# Variants of a minibinder against the copper chaperone PCu(A)C

The target is the copper chaperone PCu(A)C from Pseudomonadota.

Target sequence: MNVMRSAIASLLLLSASGALAHEYEQGGLHIDHPWSRPAPPMAANGSAYLVINNQGRADDVLLGASTPLAERVEIHTHLMDGDMMKMRQLKSLPIPAGETVSLAPGGHHLMLMGLKQAPQLGDRFPLTLRFEQAGEVEVEISVDGEEAKPAKEVHGYGHHHH

Starting binder sequence: PSDEEELQRFVRDMLKKVEIIVKILKKLNIKSAKKLEKVAKKAKKNGDAKEGFSKVFDELQEIMKENPELFKNKELMRYIFLFLEMLAALL

Computed backbone of the complex, before any changes:
Amino acid sequence: MNVMRSAIASLLLLSASGALAHEYEQGGLHIDHPWSRPAPPMAANGSAYLVINNQGRADDVLLGASTPLAERVEIHTHLMDGDMMKMRQLKSLPIPAGETVSLAPGGHHLMLMGLKQAPQLGDRFPLTLRFEQAGEVEVEISVDGEEAKPAKEVHGYGHHHH
Amino acid sequence: PSDEEELQRFVRDMLKKVEIIVKILKKLNIKSAKKLEKVAKKAKKNGDAKEGFSKVFDELQEIMKENPELFKNKELMRYIFLFLEMLAALL
């Protein structure tokens, strides 16, 4: 029997469970739907979003991230400092066991500092998350528009009003 | 498909967020929502989007300072924070 044929079948099964659904799993963490919005030309910074579900039994911590698209990635959140609205960098983000932590617009988010290139609608780029327990997890960020899709995508198909 | 067209699309998207904020403030009877709307219109005409929208954020900060109960409105705060995230892309 050819070992390569057996390995291919096993890999296909594993691959289908892991990466193809915009879902990544490592160390009890599930990371879902990593995405970013397009940035304007000459943008100095961008943002990225995702959901982290800790299905493990131990607490974890997001310590940081990196991407070749930017000089640096920072974990940011919005804070009220007295009566001033500010964005603040977090040194780390706890991911408690059994909980889901969302990085979403208007909340916690990854800030891509010093963009080397403005991400454009339809682009994809790698980003590596660094967890205290789970280690490094590389995900693919999809650059999506806010109005990502046409009101008619819902199987309303075919029939644009007439 | 030029850089200028992409920038103008981004500017229009930022203005849509400010328009939503203005609508919420008007529903809450915040008189200075009219001033915010005027500042946003000037930002649209400003040749420097970064400068124009920084002034919009400055006015918004003043409104929130004068009306601290607004910080409890979760819908308003989500749009304000989203606007700030978009502004940060220009900075």

Every structure and every shift in binding described here is a prediction, not a measurement.

## Helix 1 beside target Pro41

The first variant changes binder Leu7 to Phe, and the predicted affinity holds steady against the starting design. Leu7 only grazes target Pro40 and Pro41, whereas the larger phenylalanine rests against Pro41. Aromatic rings often pair well with proline, but this contact brings no evident gain. The starting design remains the current lead.

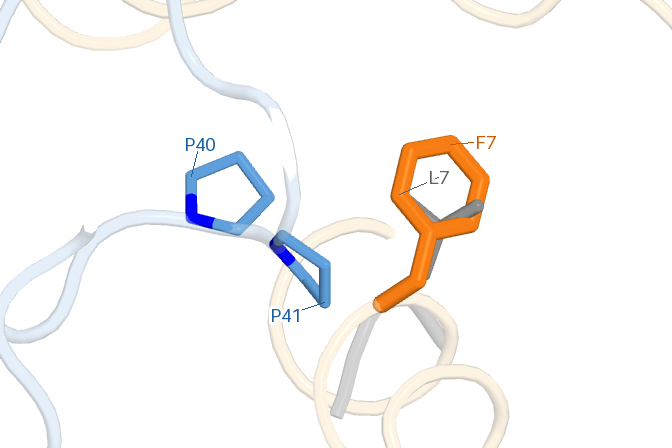
Binder Leu7 to Phe, with the old side chain in gray, the new one in orange, and target Pro40 and Pro41 in blue. These views use one predicted model apiece and draw its polar contacts as dashes; a bond that most other predictions lack is treated as absent in the text.

## Helix 5 and the target's methionine patch

Binder Ile80 to Trp, placed in the current lead, is predicted to be unfavorable to binding. Either side chain touches target Met85, but with tryptophan present, binder Phe57, Gln61 and Met64 all lose their packing against that methionine. The bulky indole probably disturbs a shared pocket that isoleucine helps to line. Ile80 stays.

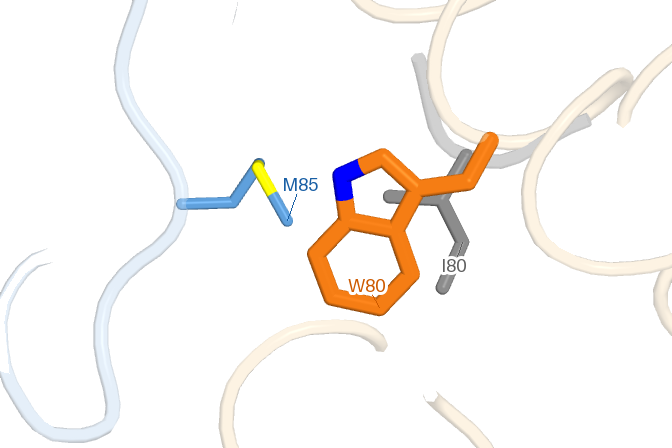
Binder Ile80 to Trp, shown with target Met85.

The modeled complex suggests that binder Phe81 to Tyr does not change binding. Phenylalanine lies against target His78, Met80, Met85 and Gly106, and tyrosine keeps only His78 and Gly106. Binder Phe57 also leaves target Met85 and binder Leu84 leaves target Met87, while the backbones of binder Ala89 and target Asn45 form a hydrogen bond. These shifts may offset one another, and the change is not kept.

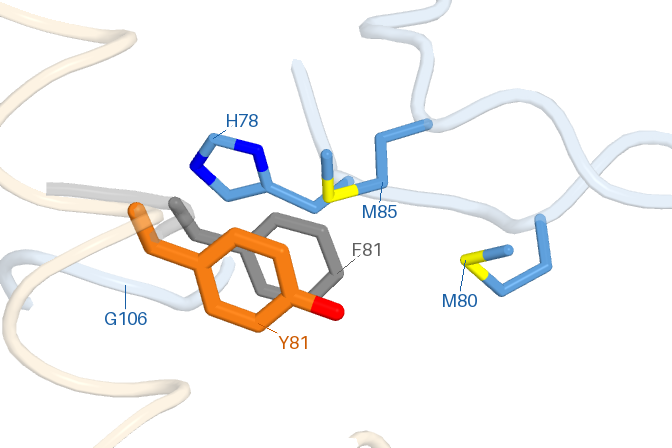
Binder Phe81 to Tyr, among target His78, Met80, Met85 and Gly106.

Relative to the current lead, binder Phe81 to Leu is expected to disfavor complex formation. Leucine still reaches target His78, Met80 and Gly106 but misses Met85, and binder Asp13 now sits near the like charge of target Glu146. Tyrosine also gives up target Met85 and is tolerated, so that loss alone is a poor explanation. More likely, the site prefers a broad aromatic face to a smaller, branched side chain. Phe81 stays.

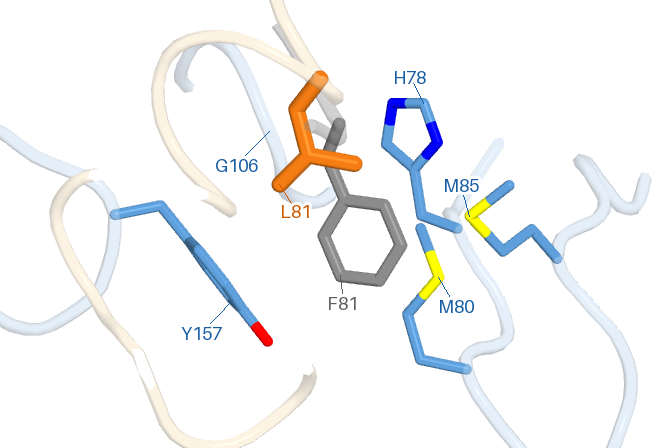
Binder Phe81 to Leu, with target His78, Met80, Met85, Gly106 and Tyr157.

## Helix 1 and the target loops

For the variant with binder Glu6 to Arg, the predicted affinity improves. Glutamate contacts target Pro41, and arginine keeps that contact while extending to target Gln120 on another loop. The longer side chain plausibly helps by spanning both loops, although the reversal of charge may also contribute. This variant becomes the current lead.

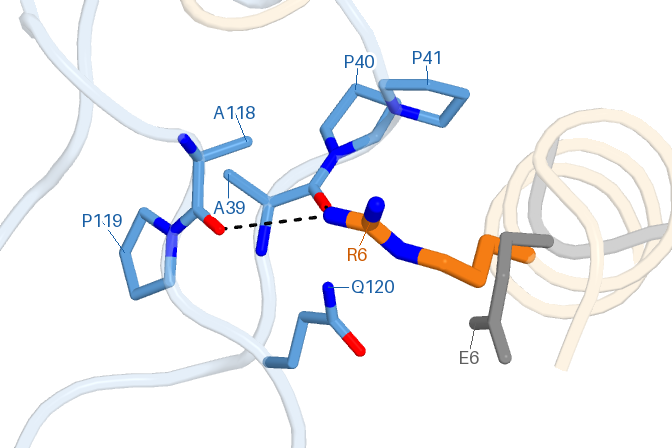
Binder Glu6 to Arg, beside the target segments from Ala39 through Pro41 and Ala118 through Gln120.

## Helix 5 at target Tyr49 and the histidines

In the current lead, binder Glu85 to Gln is predicted to be strongly unfavorable to binding. Glutamate makes hydrogen bonds to target Tyr49, His78 and the Gly106 backbone, and lies against His78 and His109. Glutamine still bonds to target Tyr49 and His78 and adds a bond to His109, but loses the one to Gly106.

The two side chains are nearly the same size, so the large penalty probably reflects the missing negative charge, the lost backbone bond, or both. A carboxylate accepts hydrogen bonds at both oxygens, while an amide replaces one of them with a donor. Glu85 stays.

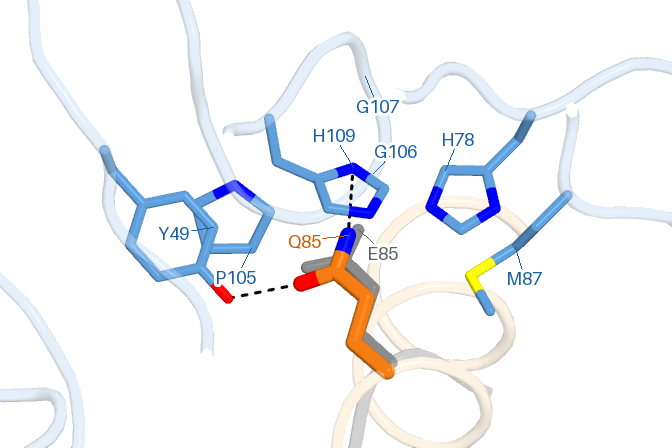
Binder Glu85 to Gln, with target residues including Tyr49, His78, Gly106 and His109.

## Charged positions along helix 1

Modeling suggests that binder Asp3 to Asn leaves binding where it is. Both side chains sit against target Pro41. Elsewhere, binder Gln61 picks up target Met84 and binder Leu84 picks up target His78, with no net benefit. A proline offers no charged partner, which may be why this acid can be neutralized so cheaply. The current lead keeps Asp3.

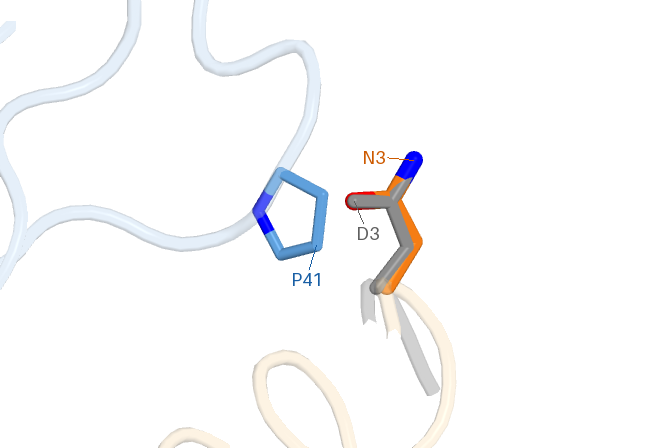
Binder Asp3 to Asn, next to target Pro41.

Compared with the current lead, binder Lys16 to Ala is expected to leave complex formation unaffected. Lysine only brushes target Glu147, and alanine has no consistent contact with the target. The opposite charges apparently form no useful salt bridge, leaving little to lose. The change is set aside.

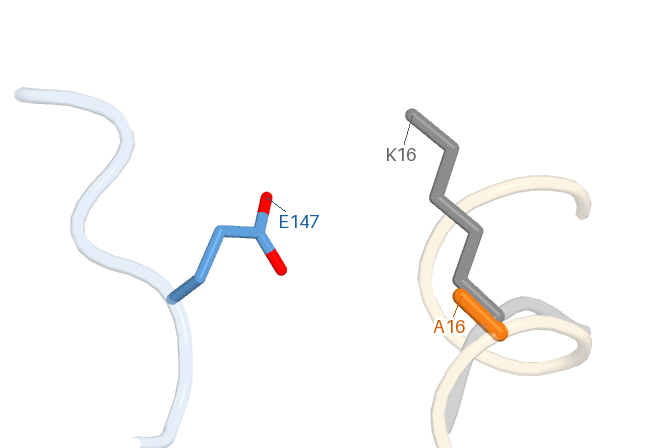
Binder Lys16 to Ala, shown with target Glu147.

## Helix 5 near target Arg37

For the variant with binder Ala89 to Tyr, the computed affinity improves greatly. In the current lead, alanine touches only target Pro40. Tyrosine lies against target Arg37, Ala39, Asn45 and Gly46 and hydrogen bonds to both the side chain and backbone of Ser47, while its own backbone bonds to that of target Ala44.

The ring appears to fill space that a methyl group leaves empty, with the hydroxyl supplying a polar anchor. Binder Gln61 also gains contact with target Met84, whereas binder Phe81 loses target Met85 and binder Leu90 loses target Pro40. Tyr89 joins Arg6 in the current lead.

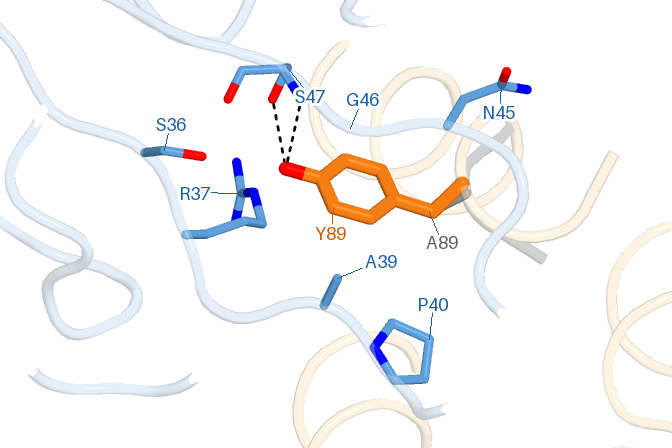
Binder Ala89 to Tyr, among target Ser36, Arg37, Ala39, Pro40, Asn45, Gly46 and Ser47.

Binder Leu82 to Glu, added to the current lead, is predicted to be favorable to binding. Leucine rests on target Pro105. Glutamate preserves that contact and forms a salt bridge with target Arg37, which seems to outweigh its closeness to the negative charge of target Glu146. Binder Phe81 also regains target Met85 and binder Tyr89 reaches target Pro40, so better packing nearby may contribute. Glu82 is carried forward.

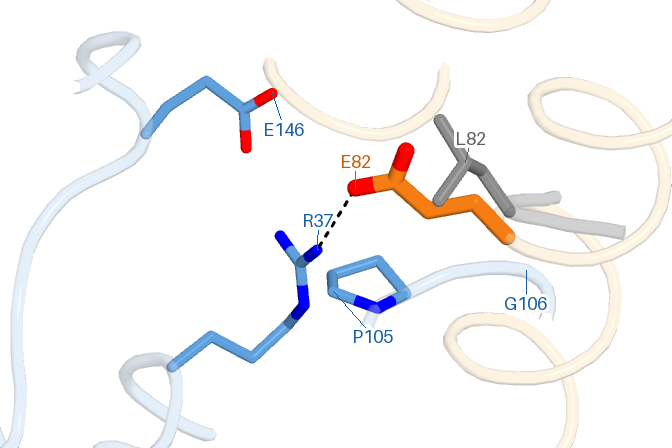
Binder Leu82 to Glu, with target Arg37, Pro105, Gly106 and Glu146.

## Helices 3 and 5 around target Met85 and Pro105

The modeled complex indicates that binder Gln61 to Thr neither tightens nor loosens binding. From helix 3, glutamine touches target Met85 and hydrogen bonds to its backbone, while the shorter threonine merely skims target Asp83 and Met85. The contacts do not explain why losing the bond costs nothing apparent. Gln61 stays.

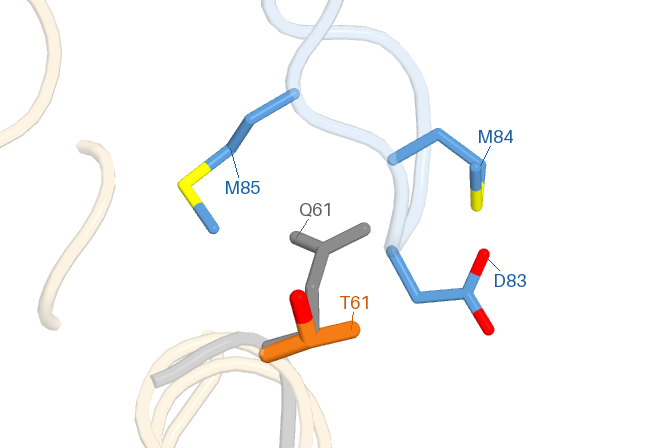
Binder Gln61 to Thr, beside target Asp83, Met84 and Met85.

Against the current lead, binder Arg78 to Ile seems to leave predicted complex formation unaffected. Arginine makes only glancing contact with target Pro105 and Gly106 here, and so does isoleucine. Since a long cation and a branched hydrophobic group do equally well, the position probably contributes little. The change is not kept.

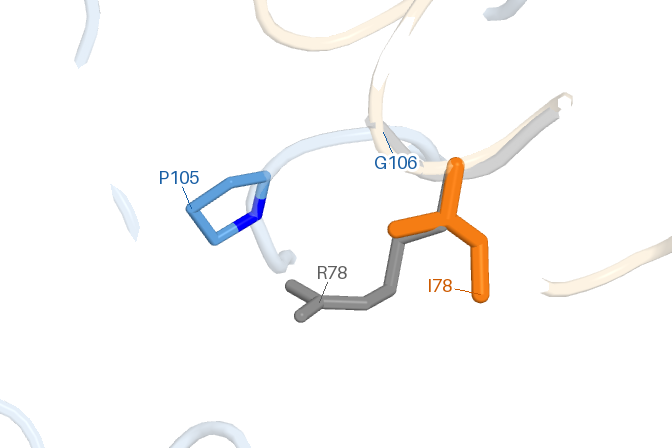
Binder Arg78 to Ile, near target Pro105 and Gly106.

With binder Leu84 to Met, the predicted affinity holds steady. Leucine contacts target His78, whereas the flexible methionine meets target Met85 and Lys86, and binder Phe81 loses its hold on target Met85. This looks like an even exchange of packing. The current lead keeps Leu84.

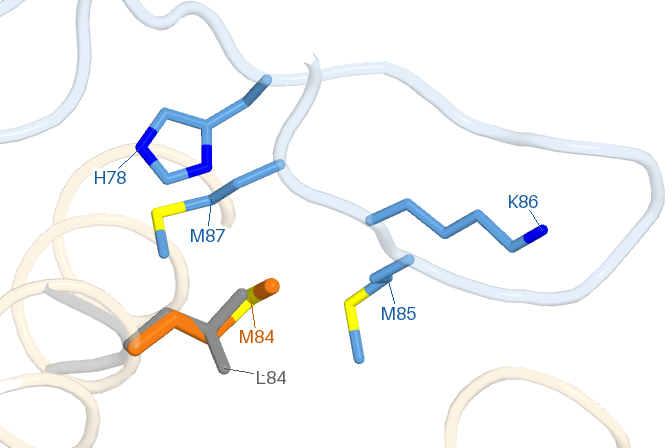
Binder Leu84 to Met, with target His78, Met85, Lys86 and Met87.

## The binder's N-terminus

Binder Pro1 to Gln appears inconsequential for predicted binding. Proline is just within reach of target Gln120, and glutamine finds no stable partner, as is common at the end of a chain. Binder Leu84 also slips away from target His78 without evident cost. Pro1 stays.

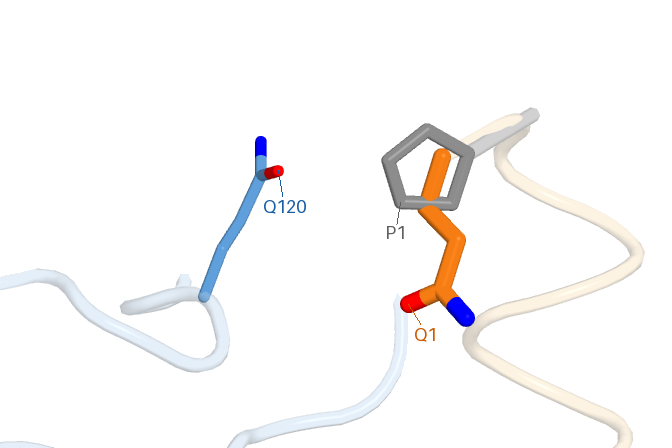
Binder Pro1 to Gln, shown with target Gln120.

## Helices 3 and 4 at target Met80 and Met85

The model suggests that binder Phe71 to Val does not alter binding versus the current lead. The ring on helix 4 spans target Met80 and Met85, while valine reaches only Met80, and binder Leu84 loses target His78. Other binder side chains still surround target Met85, which may make the ring dispensable. The change is set aside.

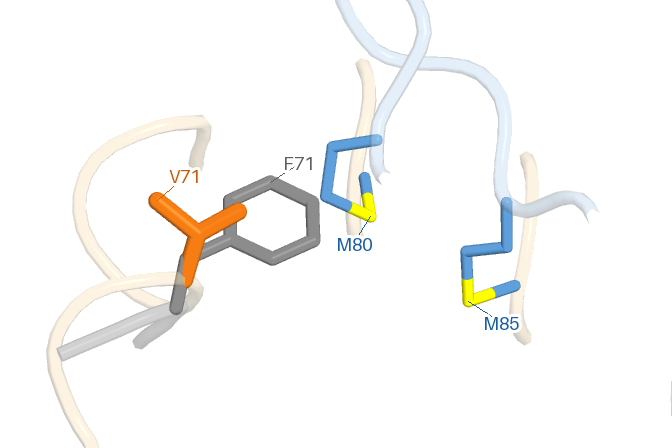
Binder Phe71 to Val, facing target Met80 and Met85.

Relative to the current lead, binder Leu60 to Ile is expected neither to favor nor to disfavor the complex. Both isomers only graze target Met85. Binder Leu84 trades target His78 for Lys86, and binder Phe81 loses target Met80, so the surrounding packing seems able to rearrange at little cost. Leu60 stays.

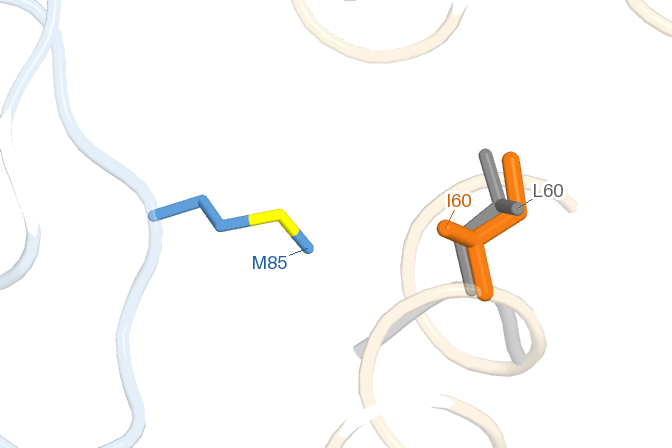
Binder Leu60 to Ile, near target Met85.

For the variant with binder Phe71 to Ile, the computed affinity stays about level. Like valine, isoleucine keeps target Met80 and gives up Met85. Binder Phe81 also loses target Met85, and binder Leu84 loses target His78. Together, the variants at binder position 71 suggest that a hydrophobic side chain reaching target Met80 is enough. The current lead keeps Phe71.

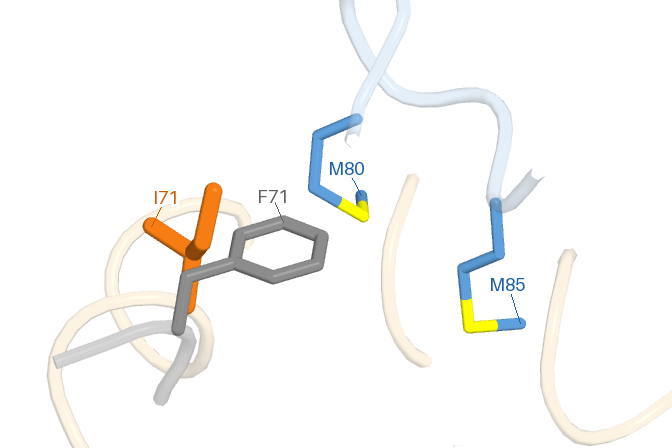
Binder Phe71 to Ile, with target Met80 and Met85.

## The end of helix 5 at target Asn45

Placed in the current lead, binder Ala88 to Ile is predicted to be unfavorable to binding. Alanine hydrogen bonds through its backbone to target Asn45. Isoleucine instead presses against target Asn45, Met87 and Met111, and binder Glu85 gains contact with target Met87. However, the bond to Asn45 disappears, as do the backbone bond between binder Tyr89 and target Ala44 and the contact of binder Leu84 with target His78. The added bulk probably keeps the helix end from seating closely. Ala88 stays.

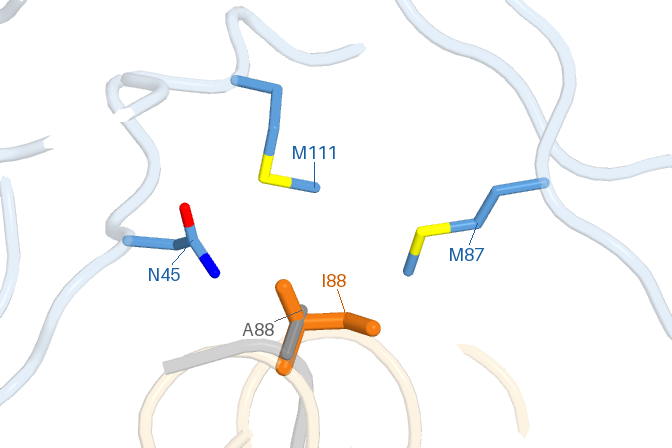
Binder Ala88 to Ile, among target Asn45, Met87 and Met111.

## The whole interface

The best design of the series combines binder Glu6 to Arg, Leu82 to Glu and Ala89 to Tyr. It is predicted to bind far better than the starting design, and its interface is modeled with confidence.

Final binder sequence: PSDEERLQRFVRDMLKKVEIIVKILKKLNIKSAKKLEKVAKKAKKNGDAKEGFSKVFDELQEIMKENPELFKNKELMRYIFEFLEMLAYLL

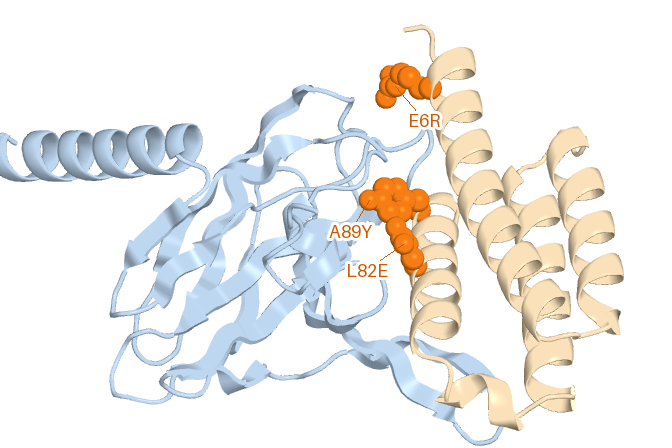
The final complex, with the target in pale blue, the binder in pale orange, and the side chains that differ from the start as orange spheres.

The predictions favor a binder anchored by helix 5. They call for an aromatic ring at binder position 81, a glutamate at 82 to pair with target Arg37, and a glutamate at 85 facing target Tyr49, His78 and the Gly106 backbone. At the helix end, they favor a small residue at binder position 88, followed by a tyrosine at 89 that fills the space beside target Gly46 and bonds to Ser47. On helix 1, arginine is preferred to glutamate at position 6, where it spans target Pro41 and Gln120.

Target Met85 sits in a largely hydrophobic cluster that includes binder Phe57, Met64, Met77 and Ile80. Nearby binder positions 60, 61, 71 and 84 tolerate the changes tried without gaining from them, as do positions 1, 3, 7, 16 and 78. The predictions argue against replacing binder Glu85 with a neutral amide, reducing Phe81 to leucine, or adding bulk at binder positions 80 and 88, where a larger side chain can touch the target yet cost its neighbors their contacts.